Target, an HTH domain-containing protein from Nocardia (possibly one domain of it): MALTETKAKVLGALAESERRLTVRELSELTELSERVADQDAAELERSGLAQGNGRGYRITGAGRALASKPVYREYGR

Starting antibody Fv: VH: DVKLQESGGGLVQPGGSLKLSCAASGFTFSDYLMSWVRQTPEKRLEWVAYISKDGRSTYYPDTVKGRFTISRDNAKNTLYLQMNSLKEDTAMYYCARLDTQSLVGVRFDVWGAGTTVTVSS VL: DIQMTQSPSSLSASLGGKVTITCKASQDIIKLLAWYQHKPGKGPRLLIHYASTLQPGIPSRFSGSGSGRDYSFSISNLEPEDIATYYCLQVYDLFTFGGGTKLEIK

Structure prediction before any mutation:
């Protein structure tokens, strides 16, 4: 399954944060609907790039490392 | 139909220069990162360069940095590779589209058939 | 730089059989790995991305798996059109291809 540009926006928002972000916060930062932001964050979690806990999502070490790599940082912001 | 067609390959002497072109059709060229990848005579594939959608950012491995320049003309749907100071660069050169719309699936999803560059004295 | 070690460098198999090719990365690439098929006179063809996701139009007899540093690619029910060279590609930190595997049908 291919990730979309919206998933890249969600990863970037998580990478810019030092704390967990709620789905509402992700929606606001990415300008995506809460449904899309939640779906994208959940897929990032299944991929090991984010971690959720019912209060929101945070980036993992793998997710932050990826967001900093050349091609990926163009969409990780 | 999405299509990439390379041209400009040929025989060149060591220290010489050559410019490759790649014509793109069937997709919105300016929406994609583009890349050059080469296959050596030993059948190894090596990434050579990639370029951002607007052409302002370029990236190279150390083996070609400073000698090769990737560029694009979005109005002409054309990708270029300027190769200077040629040495151990004999290869089939492929134009490739870099799909970044799939974050965990970044990939070269469309390729041309390639153009041959031979560096010999 | 990430190194990719692909094994074997060549193999021979019978029609209808199954083959497996492996790639090992010098570090964890978190499944950011693709598999390509390459035939003479053509550009490489993308088969699989993200270690296991088939590209649209690719037959299900092609499969991929793996995580961390260790990845596998298999072709089951081999057909004559599968004669090609296969490459893995890491896309985690820039781009590194494996050395390739030449598949022949005996």

The site comprised the target's helical residues Leu3, Thr4, Glu5, Lys7, Ala8, Glu43, Ser47, Ala65, Leu66, Pro70, Val71, Tyr72, Glu74 and Tyr75, and its loop residues Ala2, Leu49, Lys69 and Arg77. Antibody residues are marked HC (heavy chain) or LC (light chain) and numbered sequentially along each chain; unmarked residues belong to the target. All structures and all changes in binding were computed, and none was checked by experiment.

Each mutant was made from the baseline, the best design up to that point, and compared with it. The starting Fv, which could not be placed reliably on the target, was the initial baseline.

Isoleucine in place of HC Leu103 (CDR-H3), with leucine in place of LC Tyr92 (CDR-L3), was predicted to impair binding. The mutations moved a branch point and removed an aromatic ring, but neither model was reliable enough to assign contacts.

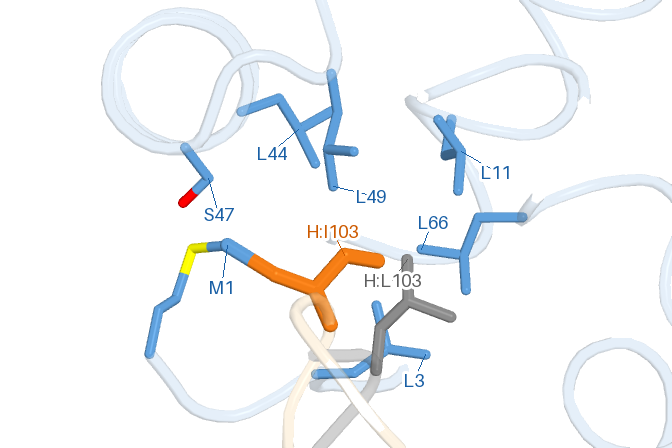
Isoleucine in place of HC Leu103, with the old side chain gray, the new one orange and target residues, including Leu3, Leu44 and Leu49, blue. Only one of the repeated predictions is pictured each time, with dashes for its possible hydrogen bonds; some don't hold up in repeat predictions, and the text doesn't count them.

Asparagine in place of HC Val104 (CDR-H3) and isoleucine in place of LC Phe95 (CDR-L3) together gave a poorer predicted binder. One position became polar and the other smaller, and the binding mode remained unresolved.

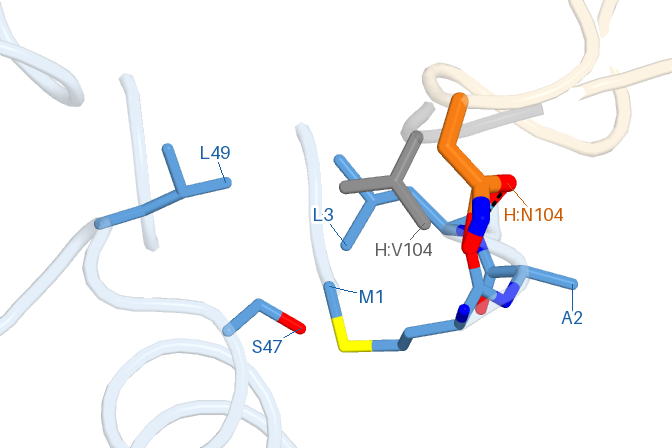
Asparagine in place of HC Val104, with Ala2, Leu3 and Ser47.

With methionine in place of HC Val106 (CDR-H3), the modelled interaction got weaker. The longer, more flexible side chain did not settle the Fv on the target.

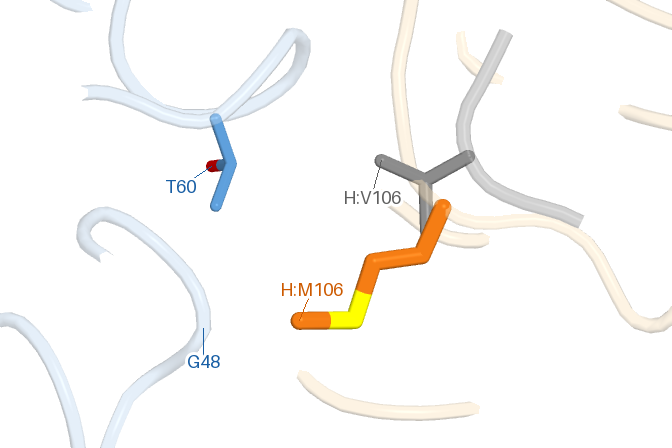
Methionine in place of HC Val106, with Gly48 and Thr60 and the old binder overlaid on the new pose.

Tryptophan in place of LC Asp93 (CDR-L3) was predicted to impair binding. A negative charge gave way to a bulky ring, though no dependable contacts showed which change mattered.

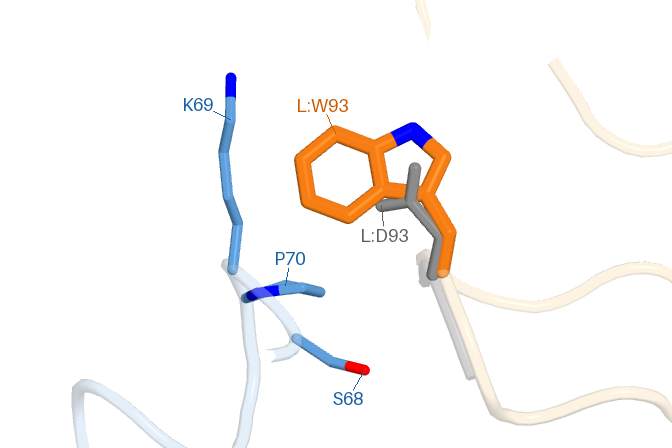
Tryptophan in place of LC Asp93, with Ser68, Lys69 and Pro70 and the old binder overlaid.

The mutant with tyrosine in place of HC Gln101 (CDR-H3) and proline in place of LC Leu32 (CDR-L1) was a poorer predicted binder. Proline can distort a loop, but the uncertain placement left the cause open.

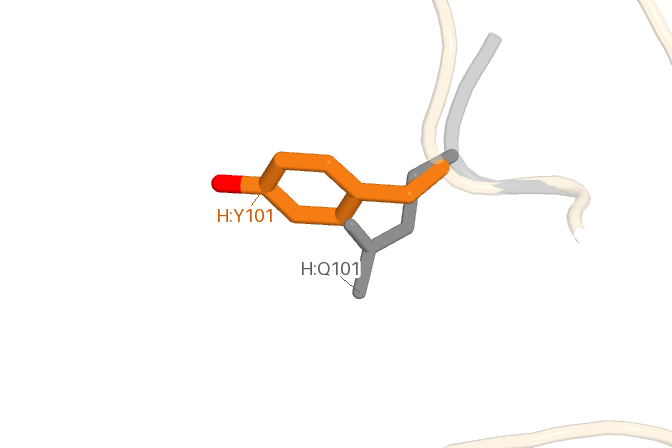
Tyrosine in place of HC Gln101, with the old binder overlaid and no target residue close enough to draw.

Tryptophan in place of HC Leu98 and valine in place of HC Arg107 weakened the modelled interaction. Adding bulk at one end of CDR-H3 and removing a charge near the other yielded no trustworthy complex.

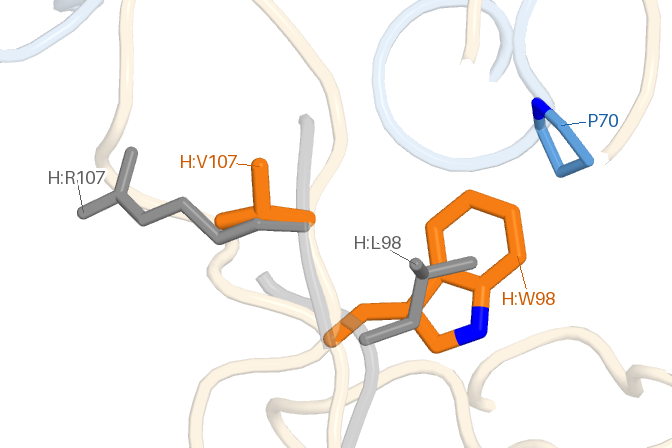
Tryptophan in place of HC Leu98 and valine in place of HC Arg107, with Pro70 and the old binder overlaid.

Threonine in place of LC Ile30 (CDR-L1) made a poorer predicted binder. The side chain stayed β-branched but became smaller and more polar, and no contacts could be read for either version.

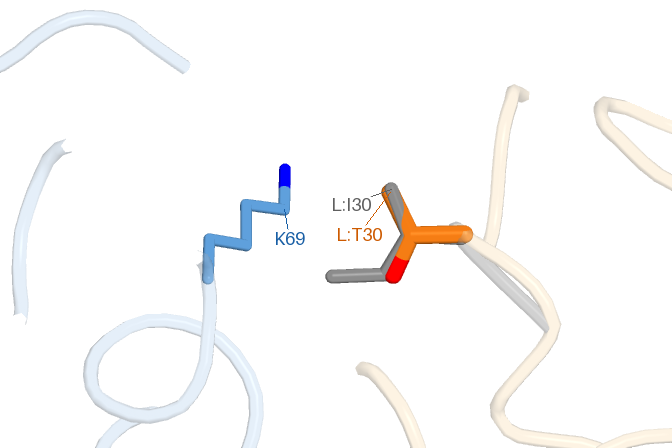
Threonine in place of LC Ile30, with Lys69 and the old binder overlaid.

Proline in place of HC Val106, combined with phenylalanine in place of LC Tyr92, was predicted to impair binding. The pair constrained the CDR-H3 backbone and removed a hydroxyl from CDR-L3 without defining an interface.

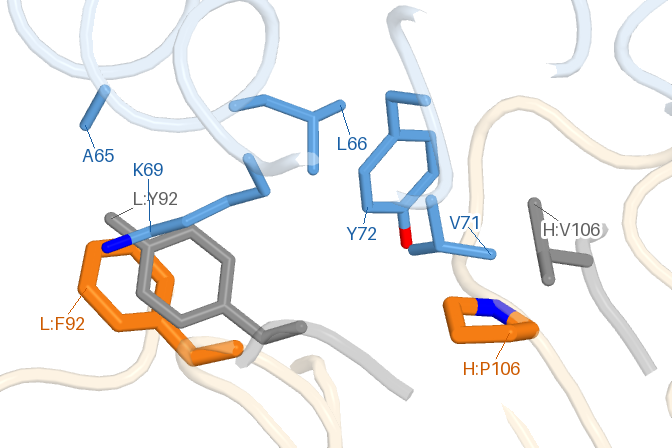
Proline in place of HC Val106 and phenylalanine in place of LC Tyr92, with Leu66, Lys69, Val71 and Tyr72.

Asparagine in place of HC Leu33 (CDR-H1) was predicted to improve binding greatly. The Fv now adopted a defined pose, yet the asparagine made no consistent contact with the target, so its contacts did not explain the gain. A polar residue here may have suited the neighboring loops, or the approach of the target, better than leucine did. This mutant became the baseline.

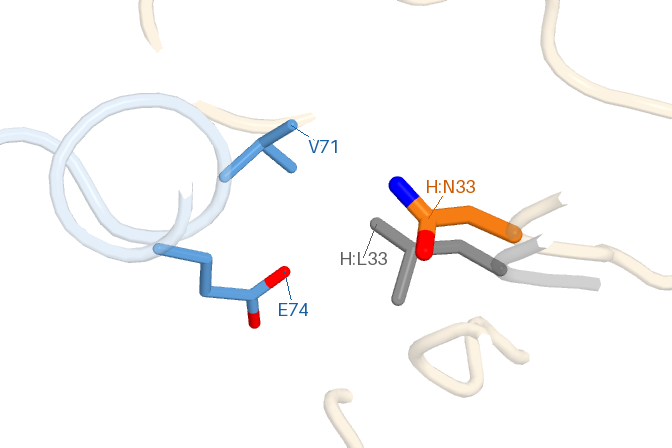
Asparagine in place of HC Leu33, with Val71 and Glu74.

Tyrosine in place of LC Val91 (CDR-L3) left predicted binding essentially unchanged. Both residues hydrogen-bonded to Tyr72 through their backbone, which probably explains the tolerance for a larger side chain. New hydrogen bonds, between the backbones of HC Thr100 and Thr4 and from LC Tyr50 to the Ser47 backbone, brought no net benefit, and valine was retained.

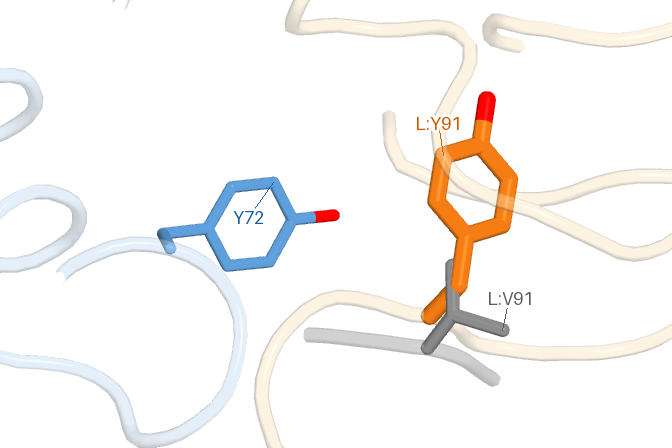
Tyrosine in place of LC Val91, with Tyr72.

With phenylalanine in place of HC Tyr59 (CDR-H2) and valine in place of HC Leu103, the modelled interaction got stronger. The tyrosine had rested on Pro70 and hydrogen-bonded to its backbone. Phenylalanine gave up that bond but lay across Pro70, Val71 and Glu74, a partly nonpolar surface that plausibly suited a bare ring. The leucine had lain against Lys7 and Tyr75, whereas valine only grazed Thr4 and Lys7.

Around Glu74, HC Ser52 gained contact and HC Tyr50 lost its hydrogen bond. Like charges also drew close, HC Asp54 to Glu74 and HC Arg56 to Arg77. Neither mutation could be credited alone, and both entered the baseline.

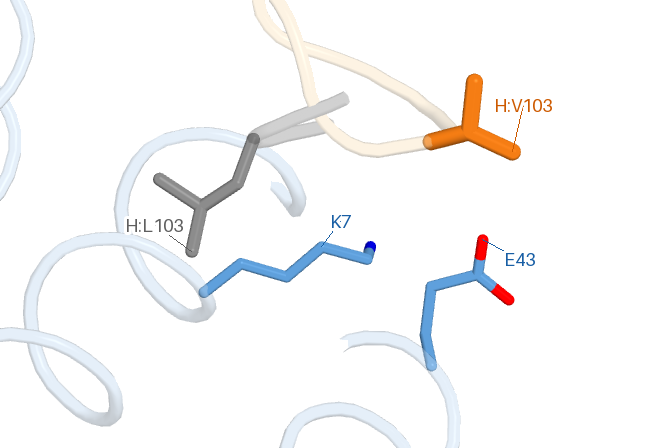
Valine in place of HC Leu103, with Lys7 and Glu43 and the old binder overlaid.

Leucine in place of HC Asp99 (CDR-H3) gave a much poorer predicted binder. The aspartate had only brushed Tyr75, yet without it the complex could no longer be modelled reliably. So light a contact did not account for the loss; the carboxylate may instead have helped to shape the loop.

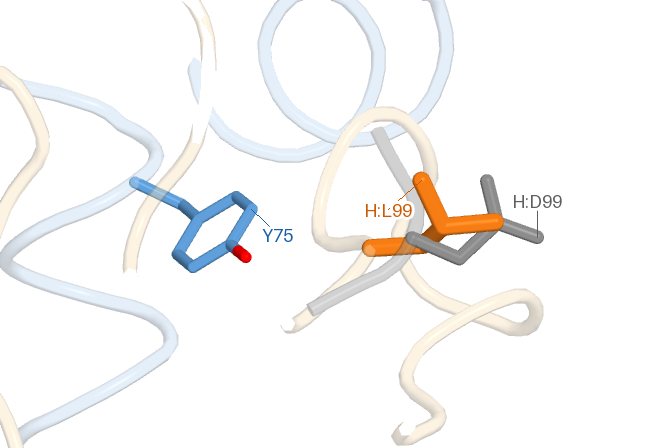
Leucine in place of HC Asp99, with Tyr75 and the mutant overlaid on the baseline pose.

Arginine in place of HC Lys53 (CDR-H2), with glutamate in place of LC Tyr92, was predicted to impair binding severely. The lysine had formed a salt bridge with Glu5, the tyrosine had lain against Leu66 and Lys69, and the mutant had no dependable pose. Arginine kept the charge but altered its reach, while glutamate was probably a poor neighbor for Leu66. Either could have been responsible.

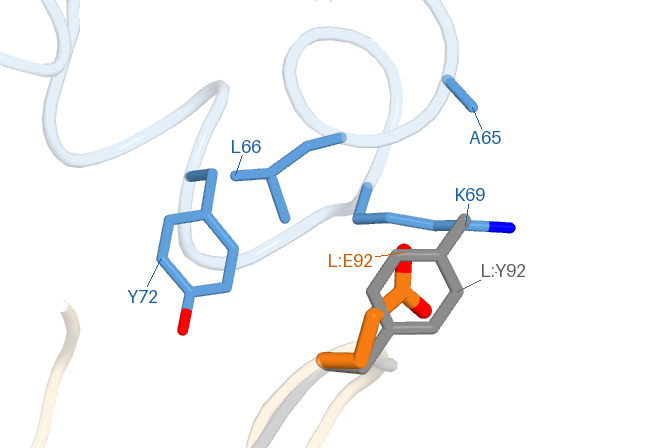
Glutamate in place of LC Tyr92, with Leu66, Lys69 and Tyr72 and the mutant overlaid on the baseline pose.

Glutamine in place of HC Val103 and serine in place of HC Gly105 (CDR-H3) produced a better predicted binder. Where valine had made only glancing contact, glutamine hydrogen-bonded to Thr4 through its backbone. Serine lightly touched Thr4 as well as Tyr72, which glycine had already skimmed. HC Val104 settled against Tyr72 and LC Tyr50 gained a hydrogen bond to Ser47, while HC Arg56 lost its packing with Arg77. These shifts suggested a better-seated loop more than any single side-chain interaction. Both mutations were carried forward.

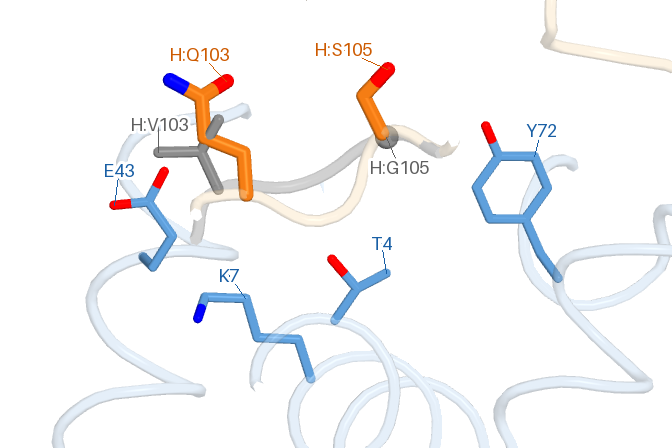
Glutamine in place of HC Val103 and serine in place of HC Gly105, with Thr4, Lys7, Glu43 and Tyr72.

When histidine was put in place of HC Lys53, the modelled interaction got far weaker. The pose became uncertain, leaving no counterpart to the salt bridge with Glu5. Histidine is shorter and mostly uncharged at neutral pH, so this single mutation suggested that the lysine's reach and charge were important.

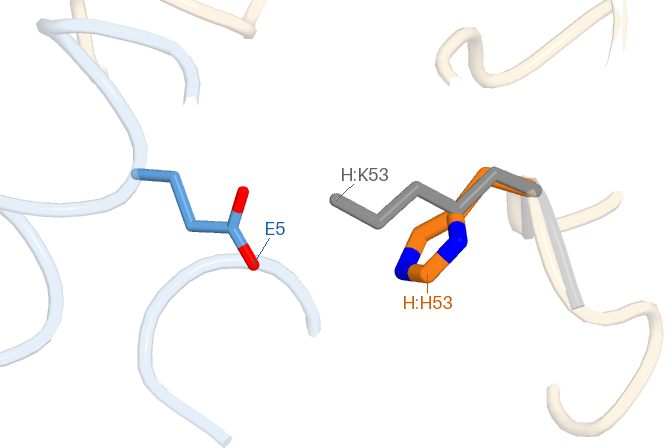
Histidine in place of HC Lys53, with Glu5 and the mutant overlaid on the baseline pose.

Histidine in place of HC Tyr50 (CDR-H2) and glutamine in place of LC Tyr92 made a far poorer predicted binder. The HC tyrosine had covered Val71 and Glu74, and the LC tyrosine Leu66 and Lys69. Their smaller, more polar replacements left the Fv without a credible placement, perhaps because they offered less nonpolar surface. The two effects could not be separated.

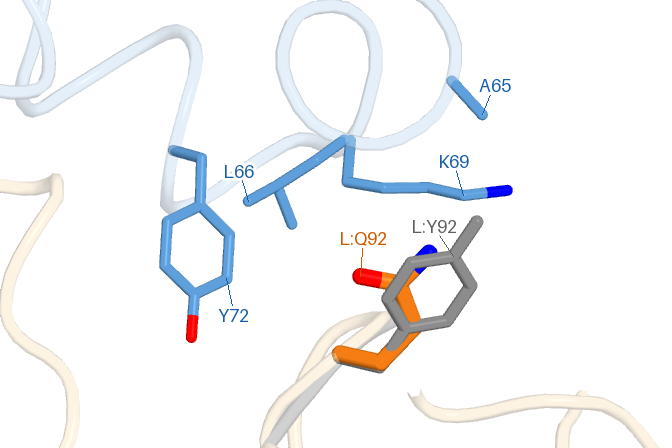
Glutamine in place of LC Tyr92, with Leu66, Lys69 and Tyr72 and the mutant overlaid on the baseline pose.

Isoleucine in place of HC Val104 was predicted to improve binding. Valine had reached only Tyr72, whereas isoleucine also met Lys7 and Ala8. Its extra carbon apparently filled more of the space between these helical residues while preserving the β-branched shape. This mutant became the baseline.

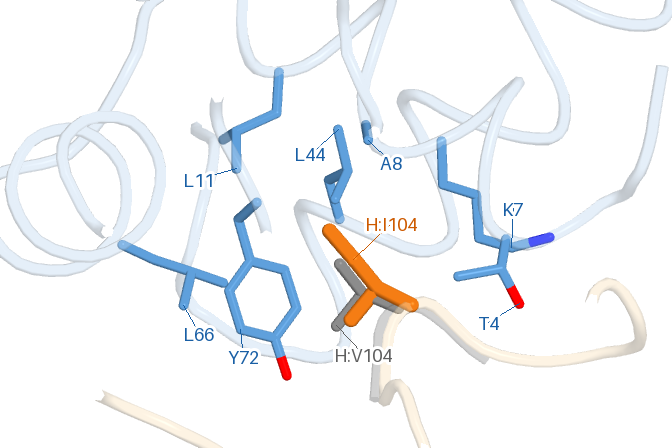
Isoleucine in place of HC Val104, with Lys7, Ala8, Leu11 and Tyr72.

Glycine in place of HC Ile104, with phenylalanine in place of LC Tyr92, greatly weakened the modelled interaction. Phenylalanine kept the contacts with Leu66 and Lys69, but glycine lost those with Lys7, Ala8 and Tyr72 and merely skirted Leu3 and Thr4. HC Thr100 shifted onto Tyr75, giving up its contact with Ala2 and its backbone hydrogen bond with Leu3, and HC Asn33 lost the contact it had by then made with Tyr75. Removal of the isoleucine side chain was the likelier cause, although it was not tested alone.

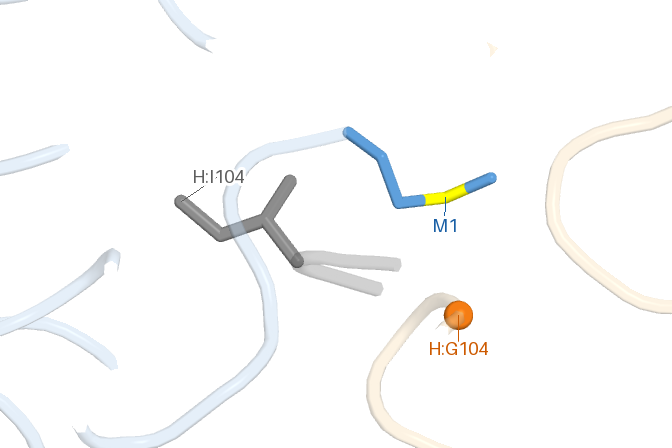
Glycine in place of HC Ile104, with Met1 and the old binder overlaid.

The best design overall carried HC Asn33, HC Phe59, HC Gln103, HC Ile104 and HC Ser105, with an unchanged LC. It was a far better predicted binder than the starting Fv, and its interface was modelled with confidence.

Final sequence: VH: DVKLQESGGGLVQPGGSLKLSCAASGFTFSDYNMSWVRQTPEKRLEWVAYISKDGRSTFYPDTVKGRFTISRDNAKNTLYLQMNSLKEDTAMYYCARLDTQSQISVRFDVWGAGTTVTVSS VL: DIQMTQSPSSLSASLGGKVTITCKASQDIIKLLAWYQHKPGKGPRLLIHYASTLQPGIPSRFSGSGSGRDYSFSISNLEPEDIATYYCLQVYDLFTFGGGTKLEIK

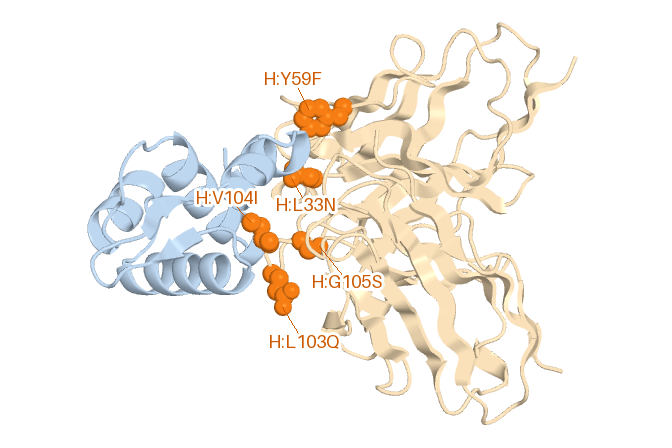
The whole final complex, with the target pale blue, the binder pale orange and side chains that differ from the start as orange spheres.

For this target, the predictions favored a CDR-H3 whose backbone, from HC Thr100 to HC Gln103, hydrogen-bonded to Leu3, Thr4 and Lys7. Next to this stretch, they favored a branched hydrophobic side chain at HC 104, where isoleucine reached Lys7, Ala8 and Tyr72, while HC Val106 covered Val71, Tyr72 and Tyr75. The clearest single-residue preferences were that isoleucine, asparagine over leucine at HC 33, lysine at HC 53 facing Glu5, and aspartate at HC 99 despite its marginal contact.

The preferred model also set aromatic rings at HC 50, HC 59 and LC 92 against the surface running from Leu66 to Glu74, although these positions were only mutated in pairs. LC Ile30, LC Leu32, LC Leu94 and LC Phe95 added nonpolar contact with Leu66, Pro70 and Val71. Polar support came from LC Asp93 with Lys69, LC Tyr50 with Ser47, HC Ser57 with Glu74 and Arg77, and HC Asp54 with Arg77, though that aspartate remained near the like-charged Glu74. Extra bulk at LC 91 brought no predicted gain. The predictions argued against leucine at HC 33 or HC 99 and histidine at HC 53 and, less directly, against stripping the side chain from HC 104 or exchanging the tyrosines at HC 50 and LC 92 for smaller polar residues.